Q: The target is the plasmid stabilization system protein ParE from Flavobacterium, with this sequence: MVFKVFLLPLAKKEINESIDFYESKRKGLGKEFLIHLTSYIKILKVYPHICAIKKLPHYRELPLKKFPFVIIFEISQNEVIVHSVFHTSRNSHKKP

The starting nanobody, numbered sequentially like the target, is: QVQLQESGGGLVQPGGSLRLSCAASGFTISDSDVSWVRQAPGEGREWVSYINGYDGGTYYADSVKGRFTIARDNVKNTLYLLMDSLKSDDTAVYYCARLIIVLSRNVGLSDKIVWGQGTQVTVSS

In silico complex, binder last:
């Protein structure tokens, strides 16, 4: 089954902040981040179960290959709910 | 005009093999997110296989892993599903689909699925 993917407000904020950060480092790098992230969201749309539950009760993690981020999400019925796009070098106490 | 046309379905005995084809027009298969989805009588659509258009990675549902292979022919602009060791549970209409997924700067996720018309696969002794 193909899943409906929803981005929660924290994830949306983190995505925008990351785009701005990378764009400030080099013109076009924010776009590269967004394209890379989108390719991982496509995986969640078709096969979100590729990621085992990492944190109870139901959170799963999908790390990005080219950027130091992890997608933190859960699966509910036919929906994937993305809670955060979290920078992996940040303090783990800030993870949702 | 984006269109998908499946072919290659038919009646096959358990343990048999089939190759399904999906001819694409209006877009290039080699850089697109394309998938096979099936629907058995009286059931919802079940995802079967997927190729990621960004990196070419392939993915399979557990029910078909090791038996089915998704492949592309960029010259013919055609998507394939190579089905081996077919079981009665594989009986379904098989659709190819293009996933059009955009994540925008305004943090909007939009998606659109373009479906083919389907091809019937029947596995029966």
């Amino acid at each position: 089954m193909v899943f409906k993917v929803f981005l929660l407000p924290l994830a949306k904020k983190e995505i925008n902040e990351s785009i701005d950060f990378y764009e400030s480092k080099r013109k076009g790098l924010g776009k590269e981040f967004l394209i890379h992230l989108t390719s991982y969201i496509k995986i969640l749309k078709v096969y979100p179960h590729i990621c085992a539950i990492k944190k109870l009760p139901h959170y799963r993690e999908l790390p990005l290959k080219k950027f130091p981020f992890v997608i933190i999400f859960e699966i509910s019925q036919n929906e994937v709910i993305v809670h955060s796009v979290f920078h992996t070098s940040r303090n783990s106490h800030k993870k949702p | 005009q984006v269109q998908l046309q499946e072919s290659g379905g038919g009646l096959v005995q358990p343990g048999g093999s089939l190759r399904l084809s999906c001819a694409a027009s209006g877009f290039t298969i080699s850089d697109s997110d394309v998938s096979w989805v099936r629907q058995a009588p009286g059931e919802g659509r079940e995802w079967v296989s997927y190729i990621n258009g960004y990196d070419g990675g392939t993915y399979y549902a557990d029910s078909v892993k090791g038996r089915f292979t998704i492949a592309r022919d960029n010259v013919k602009n055609t998507l394939y599903l190579l089905m081996d060791s077919l079981k009665s549970d594989d009986t379904a209409v098989y659709y190819c689909a293009r996933l059009i997924i955009v994540l925008s700067r305004n943090v909007g996720l939009s998606d659109k699925i373009v479906w083919g018309q389907g091809t019937q696969v029947t596995v029966s002794s």

A: Every structure and outcome here is a computed prediction, and none rests on a binding measurement.

Q: How does the binder fare with p.Ile101Val + p.Gly108Asp in CDR3?

A: This mutant outperforms the start in silico and becomes the working design. Val101 lies against target Lys42 and Lys45, as isoleucine did, while Asp108 grazes target Lys12, where glycine made no lasting contact. Binder Arg105 also gains a hydrogen bond to target Asn16. Either swap could be responsible.

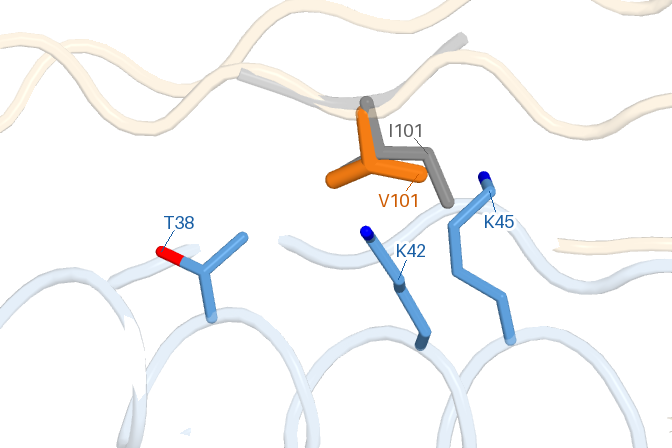
The p.Ile101Val swap near target Thr38, Lys42 and Lys45, with the old side chain gray, the new one orange and target residues blue. Only one of the repeated predictions is pictured each time, with dashes for its possible hydrogen bonds; the description keeps to bonds found in a majority of the models.

Q: What about p.Tyr54Trp + p.Asp111Gly?

A: It underperforms the working design in silico by a wide margin. Tyr54 in CDR2 rested on target Ile35, His36 and Ser39, and Asp111 in CDR3 formed a salt bridge with target Lys45. The mutant cannot be placed reliably on the target, so there are no new contacts to interpret.

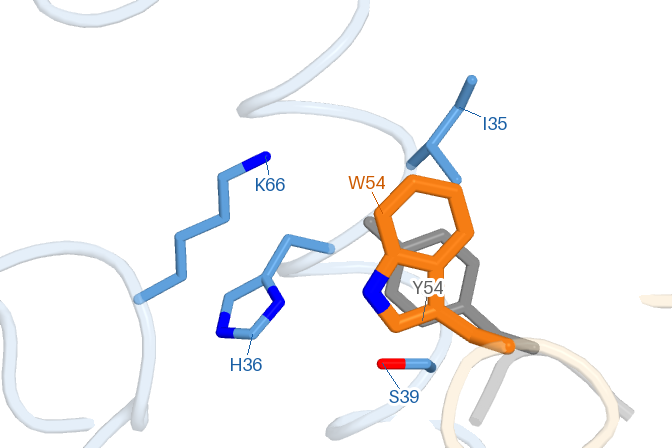
The p.Tyr54Trp swap beside target Ile35, His36 and Ser39.

Q: And p.Tyr54His + p.Val107Gly?

A: The pair outperforms the working design in silico, and both swaps are kept. His54 only brushes target Ile35. In CDR3, Gly107 skims target Leu7, Lys12 and Ile15, whereas valine pressed against Lys12, Ile15 and Asn16. Meanwhile, binder Arg105 and Asn106 gain hydrogen bonds to target Asn16, so removing bulk may let the loop settle against that helix.

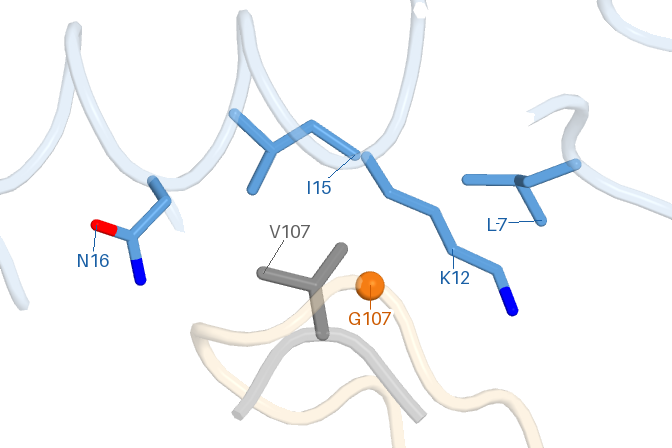
The p.Val107Gly swap with target Leu7, Lys12, Ile15 and Asn16.

Q: What does p.Asn52Phe do in CDR2?

A: In silico, it underperforms. Asparagine's hydrogen bond to the backbone of target Ser39 gives way to a ring lying against Ser39 and Ile43, and binder Val101 loses touch with target Lys45. A small polar residue may suit this spot better.

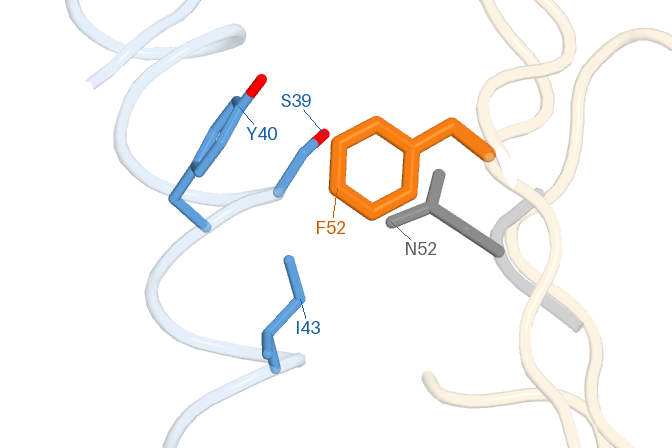
The p.Asn52Phe swap near target Ser39, Tyr40 and Ile43.

Q: How about p.Val101Leu?

A: Leucine outperforms valine in silico and joins the working design. It keeps the contacts with target Lys42 and Lys45 and also reaches Ile41, which binder Leu109 stops touching. The longer side chain probably fills the space between that isoleucine and the lysines' hydrocarbon stems more completely.

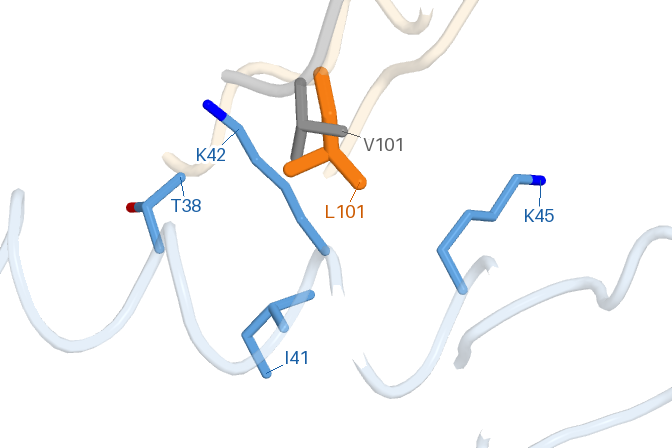
The p.Val101Leu swap among target Thr38, Ile41, Lys42 and Lys45.

Q: What comes of p.Leu99Asp + p.Gly107Asn, both in CDR3?

A: This mutant heavily underperforms in silico. Leu99 lay along target Lys42 and Lys45; aspartate forms a backbone hydrogen bond to the former and a salt bridge with the latter. Asn107 adds hydrogen bonds to target Lys12 and Asn16. However, binder Leu103 loses target Thr38, and binder Arg105 loses its bond to the target Asn16 backbone, suggesting that the new bonds come at the expense of the loop's fit.

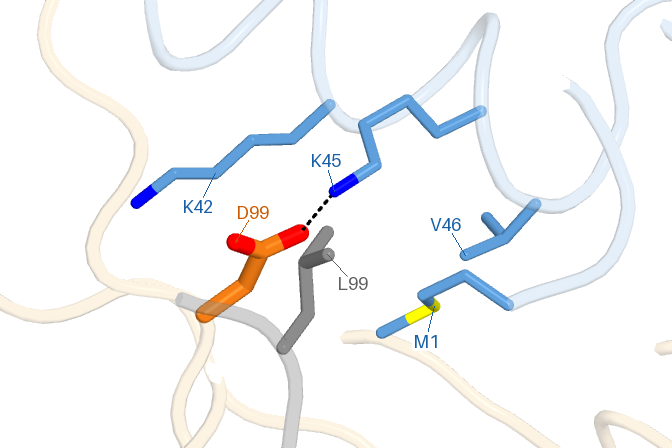
The p.Leu99Asp swap with target Met1, Lys42, Lys45 and Val46.

Q: And p.Leu99Ile + p.Asp111Thr?

A: It underperforms sharply in silico. Ile99 leaves the target lysines and only grazes Val46. Thr111 still touches target Lys45 but has no charge to form the salt bridge. Either loss could matter.

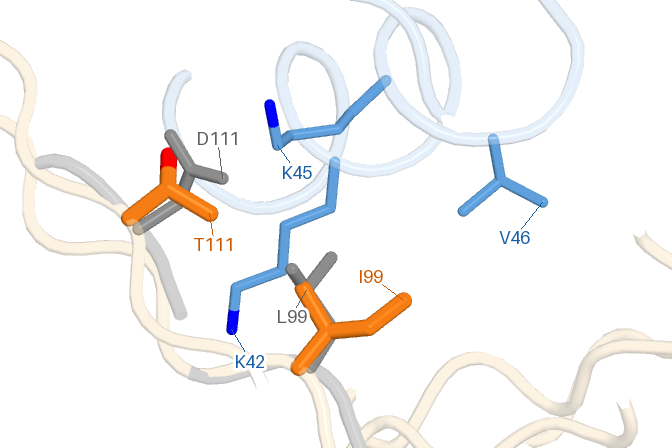
The p.Leu99Ile + p.Asp111Thr swaps beside target Lys42, Lys45 and Val46.

Q: What happens with p.Asp33Tyr + p.Tyr59His?

A: In silico, the mutant underperforms by a long way. In CDR1, Tyr33 leans on target Lys42 and Val46 but gives up aspartate's salt bridge with Lys42. In CDR2, His59 meets target Ile50, where tyrosine met Ile43. The lost charge pair is a plausible cause, though the swaps cannot be separated.

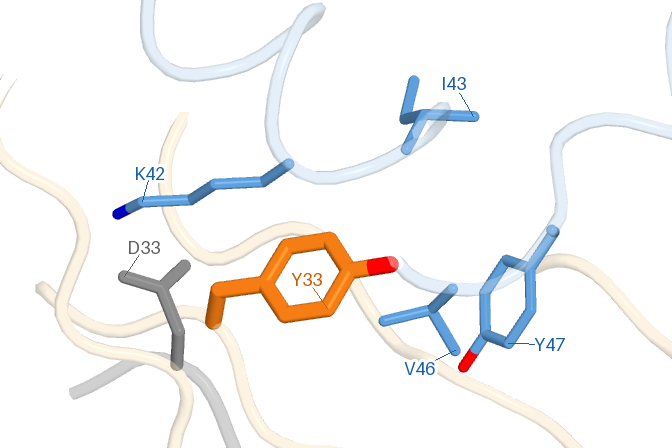
The p.Asp33Tyr swap near target Lys42, Ile43, Val46 and Tyr47.

Q: How does p.Leu103Met + p.Arg105Tyr compare?

A: This CDR3 pair underperforms in silico. Met103 covers target Leu34, Leu37 and Thr38, just as leucine did. Tyr105 keeps target Ile19 and reaches Leu34, but lacks arginine's salt bridge with Asp20 and part of its hydrogen bonding to Asn16. Those polar losses seem the likelier explanation.

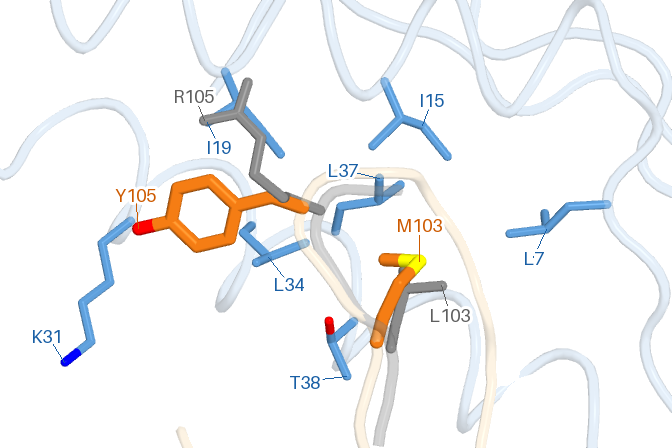
The p.Leu103Met + p.Arg105Tyr swaps with target Ile19, Leu34, Leu37 and Thr38.

Q: What about p.Leu101Ile + p.Asp111Ile?

A: The working design far outperforms it in silico. Ile101 retains target Lys42 but loses Ile41 and Lys45, while Ile111 sits against target Lys45 without pairing with its charge. Nonpolar contact and a salt bridge disappear together.

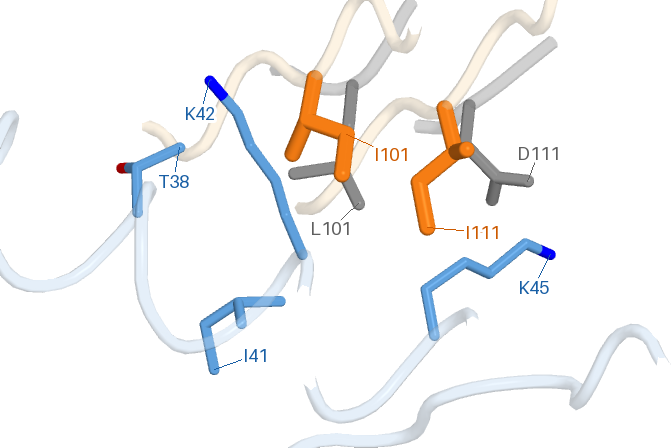
The p.Leu101Ile + p.Asp111Ile swaps near target Ile41, Lys42 and Lys45.

Q: And p.Arg105His + p.Gly107Tyr?

A: It underperforms greatly in silico. Tyr107 spreads over target Lys12, Ile15, Asn16 and Ile19, well beyond glycine's reach, but His105 holds none of arginine's contacts. Binder Leu103 also loses target Leu37 and Thr38. The large ring may displace its neighbours in the loop.

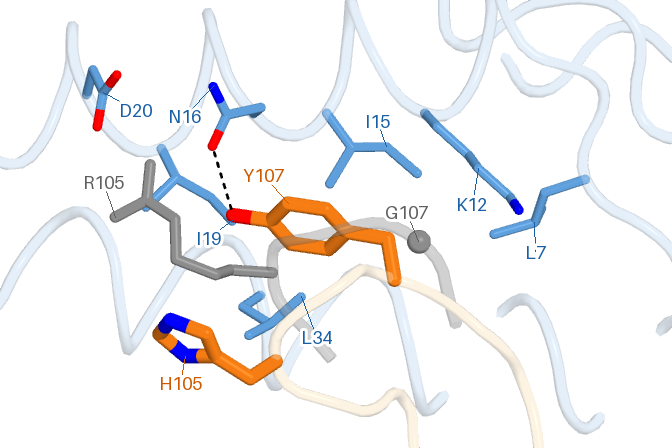
The p.Arg105His + p.Gly107Tyr swaps beside target Lys12, Ile15, Asn16, Ile19 and Asp20.

Q: What is the outcome of p.Asp111Asn + p.Ile113Val?

A: In silico, it underperforms steeply. Asn111 resembles aspartate in shape, but offers target Lys45 a hydrogen bond in place of a salt bridge. Val113 in CDR3 only brushes target Val2, where isoleucine sat firmly, and binder Leu99 loses target Lys42 and Lys45. Charge at 111 may matter, although the other swap could contribute.

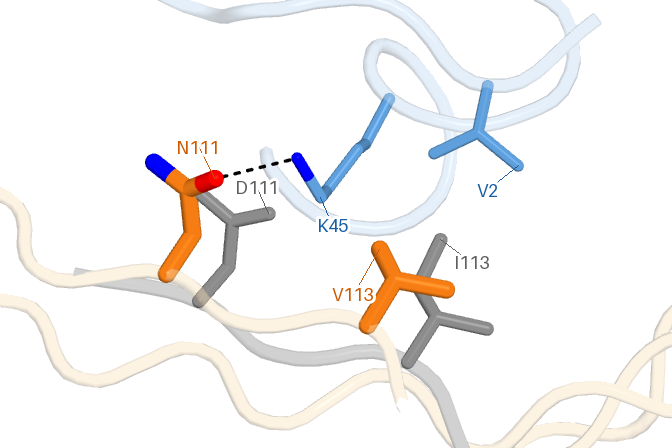
The p.Asp111Asn + p.Ile113Val swaps with target Val2 and Lys45.

Q: How does p.Asn52Asp fare?

A: It roughly matches the working design in silico and is not carried forward. Asn52 by now makes only faint contact with target Ser39. Aspartate forms a hydrogen bond there, perhaps gaining no more than it costs to draw a charged group away from water.

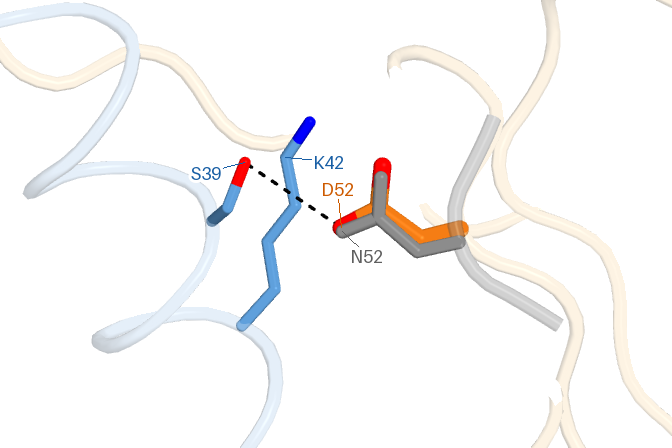
The p.Asn52Asp swap near target Ser39 and Lys42.

Q: What about p.Arg105His + p.Leu109Tyr?

A: This mutant underperforms in silico. His105 stays against target Asn16 and Ile19, but a hydrogen bond to Asp20 replaces the salt bridge. In CDR3, Tyr109 keeps target Val5 while trading Leu7 for Ile41. Binder Asn106 also loses its bond to target Asn16, so a thinner polar network may be part of the cost.

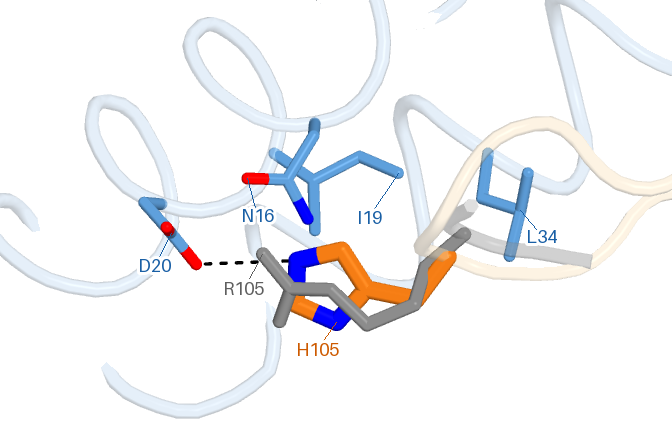
The p.Arg105His swap with target Asn16, Ile19, Asp20 and Leu34.

Q: And p.Leu101Ile + p.Gly107Arg?

A: The pair underperforms in silico, and the gap is large. Ile101 reaches the same target residues as leucine. Arg107 adds contact with target Lys12, Ile15 and Asn16, yet binder Leu103 loses target Leu37 and Thr38, and binder Arg105 loses its backbone bond to target Asn16. This again suggests crowding at 107.

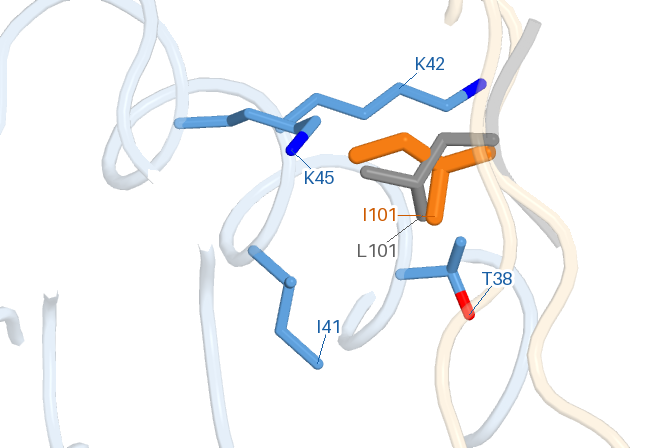
The p.Leu101Ile swap among target Thr38, Ile41, Lys42 and Lys45.

Q: What does p.Leu99Asp do alone?

A: By itself, it strongly underperforms in silico. Aspartate gains a salt bridge with target Lys45 and a backbone hydrogen bond to Lys42, but loses leucine's close fit along both. This position apparently needs to cover the lysines' nonpolar stems more than to match their charge.

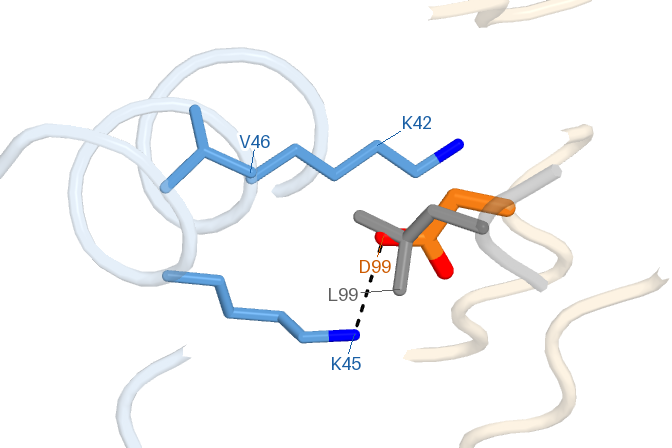
The p.Leu99Asp swap beside target Lys42, Lys45 and Val46.

Q: How about p.Arg105Leu?

A: Arginine far outperforms leucine in silico. Leu105 keeps the backbone bond to target Asn16 and the contact with Ile19, but the Asp20 salt bridge and the other bonds to Asn16 vanish, including that from binder Asn106. Arginine's charged, hydrogen-bonding tip therefore appears important.

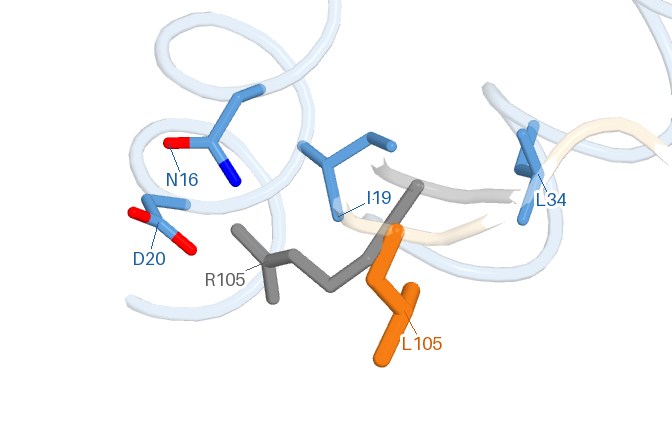
The p.Arg105Leu swap near target Asn16, Ile19, Asp20 and Leu34.

Q: And p.Gly107Val?

A: Restoring valine makes the mutant underperform severely in silico. It touches target Lys12, Ile15 and Asn16 more fully than glycine, but binder Leu99 loses target Lys42, binder Leu103 loses target Thr38, and binder Arg105 loses its backbone bond to target Asn16. This lone swap supports the idea that glycine's small size or flexibility helps the rest of CDR3 settle.

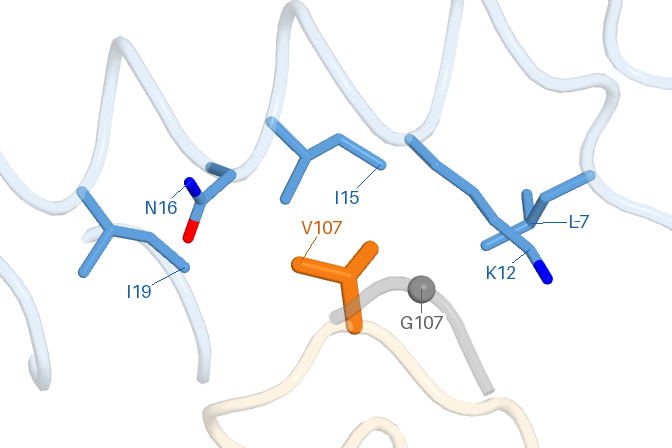
The p.Gly107Val swap with target Lys12, Ile15, Asn16 and Ile19.

Q: Which design is best overall?

A: The working design carrying p.Tyr54His + p.Ile101Leu + p.Val107Gly + p.Gly108Asp, which far outperforms the start in silico and has a confidently predicted interface. Its sequence is: QVQLQESGGGLVQPGGSLRLSCAASGFTISDSDVSWVRQAPGEGREWVSYINGHDGGTYYADSVKGRFTIARDNVKNTLYLLMDSLKSDDTAVYYCARLILVLSRNGDLSDKIVWGQGTQVTVSS

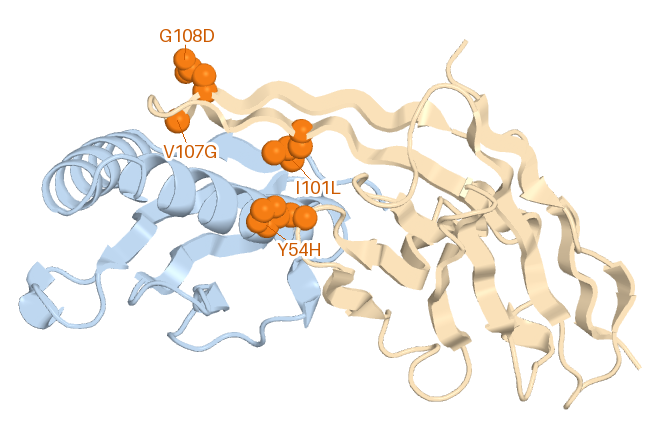
The whole final complex, with the target pale blue, the binder pale orange and side chains that differ from the start as orange spheres.

Q: What does this target want from a binder?

A: The predictions favor meeting target Lys42 and Lys45 with both nonpolar and charged residues. Binder Leu99 and Leu101 lie along them, with Leu101 also reaching target Ile41, while binder Asp33 and Asp111 supply salt bridges. The case for these aspartates is less direct, since they change only alongside other swaps.

At target Asn16, Ile19 and Asp20, the predictions favor binder Arg105, with glycine at 107 apparently leaving room for it and Asn106 to form hydrogen bonds. Nearby, binder Asp108 pairs with target Lys12. Nonpolar contacts round out the modelled interface: binder Leu103 on target Leu34, Leu37 and Thr38, binder Leu109 on target Val5 and Leu7, binder Ile113 on target Val2, and binder Trp47 and Tyr50 on target Val46.

The predictions argue against a side chain at binder position 107, aspartate at 99, phenylalanine at 52 and removing the charge at 105, and probably at 33 or 111. An added contact tends not to help when neighbouring residues lose theirs.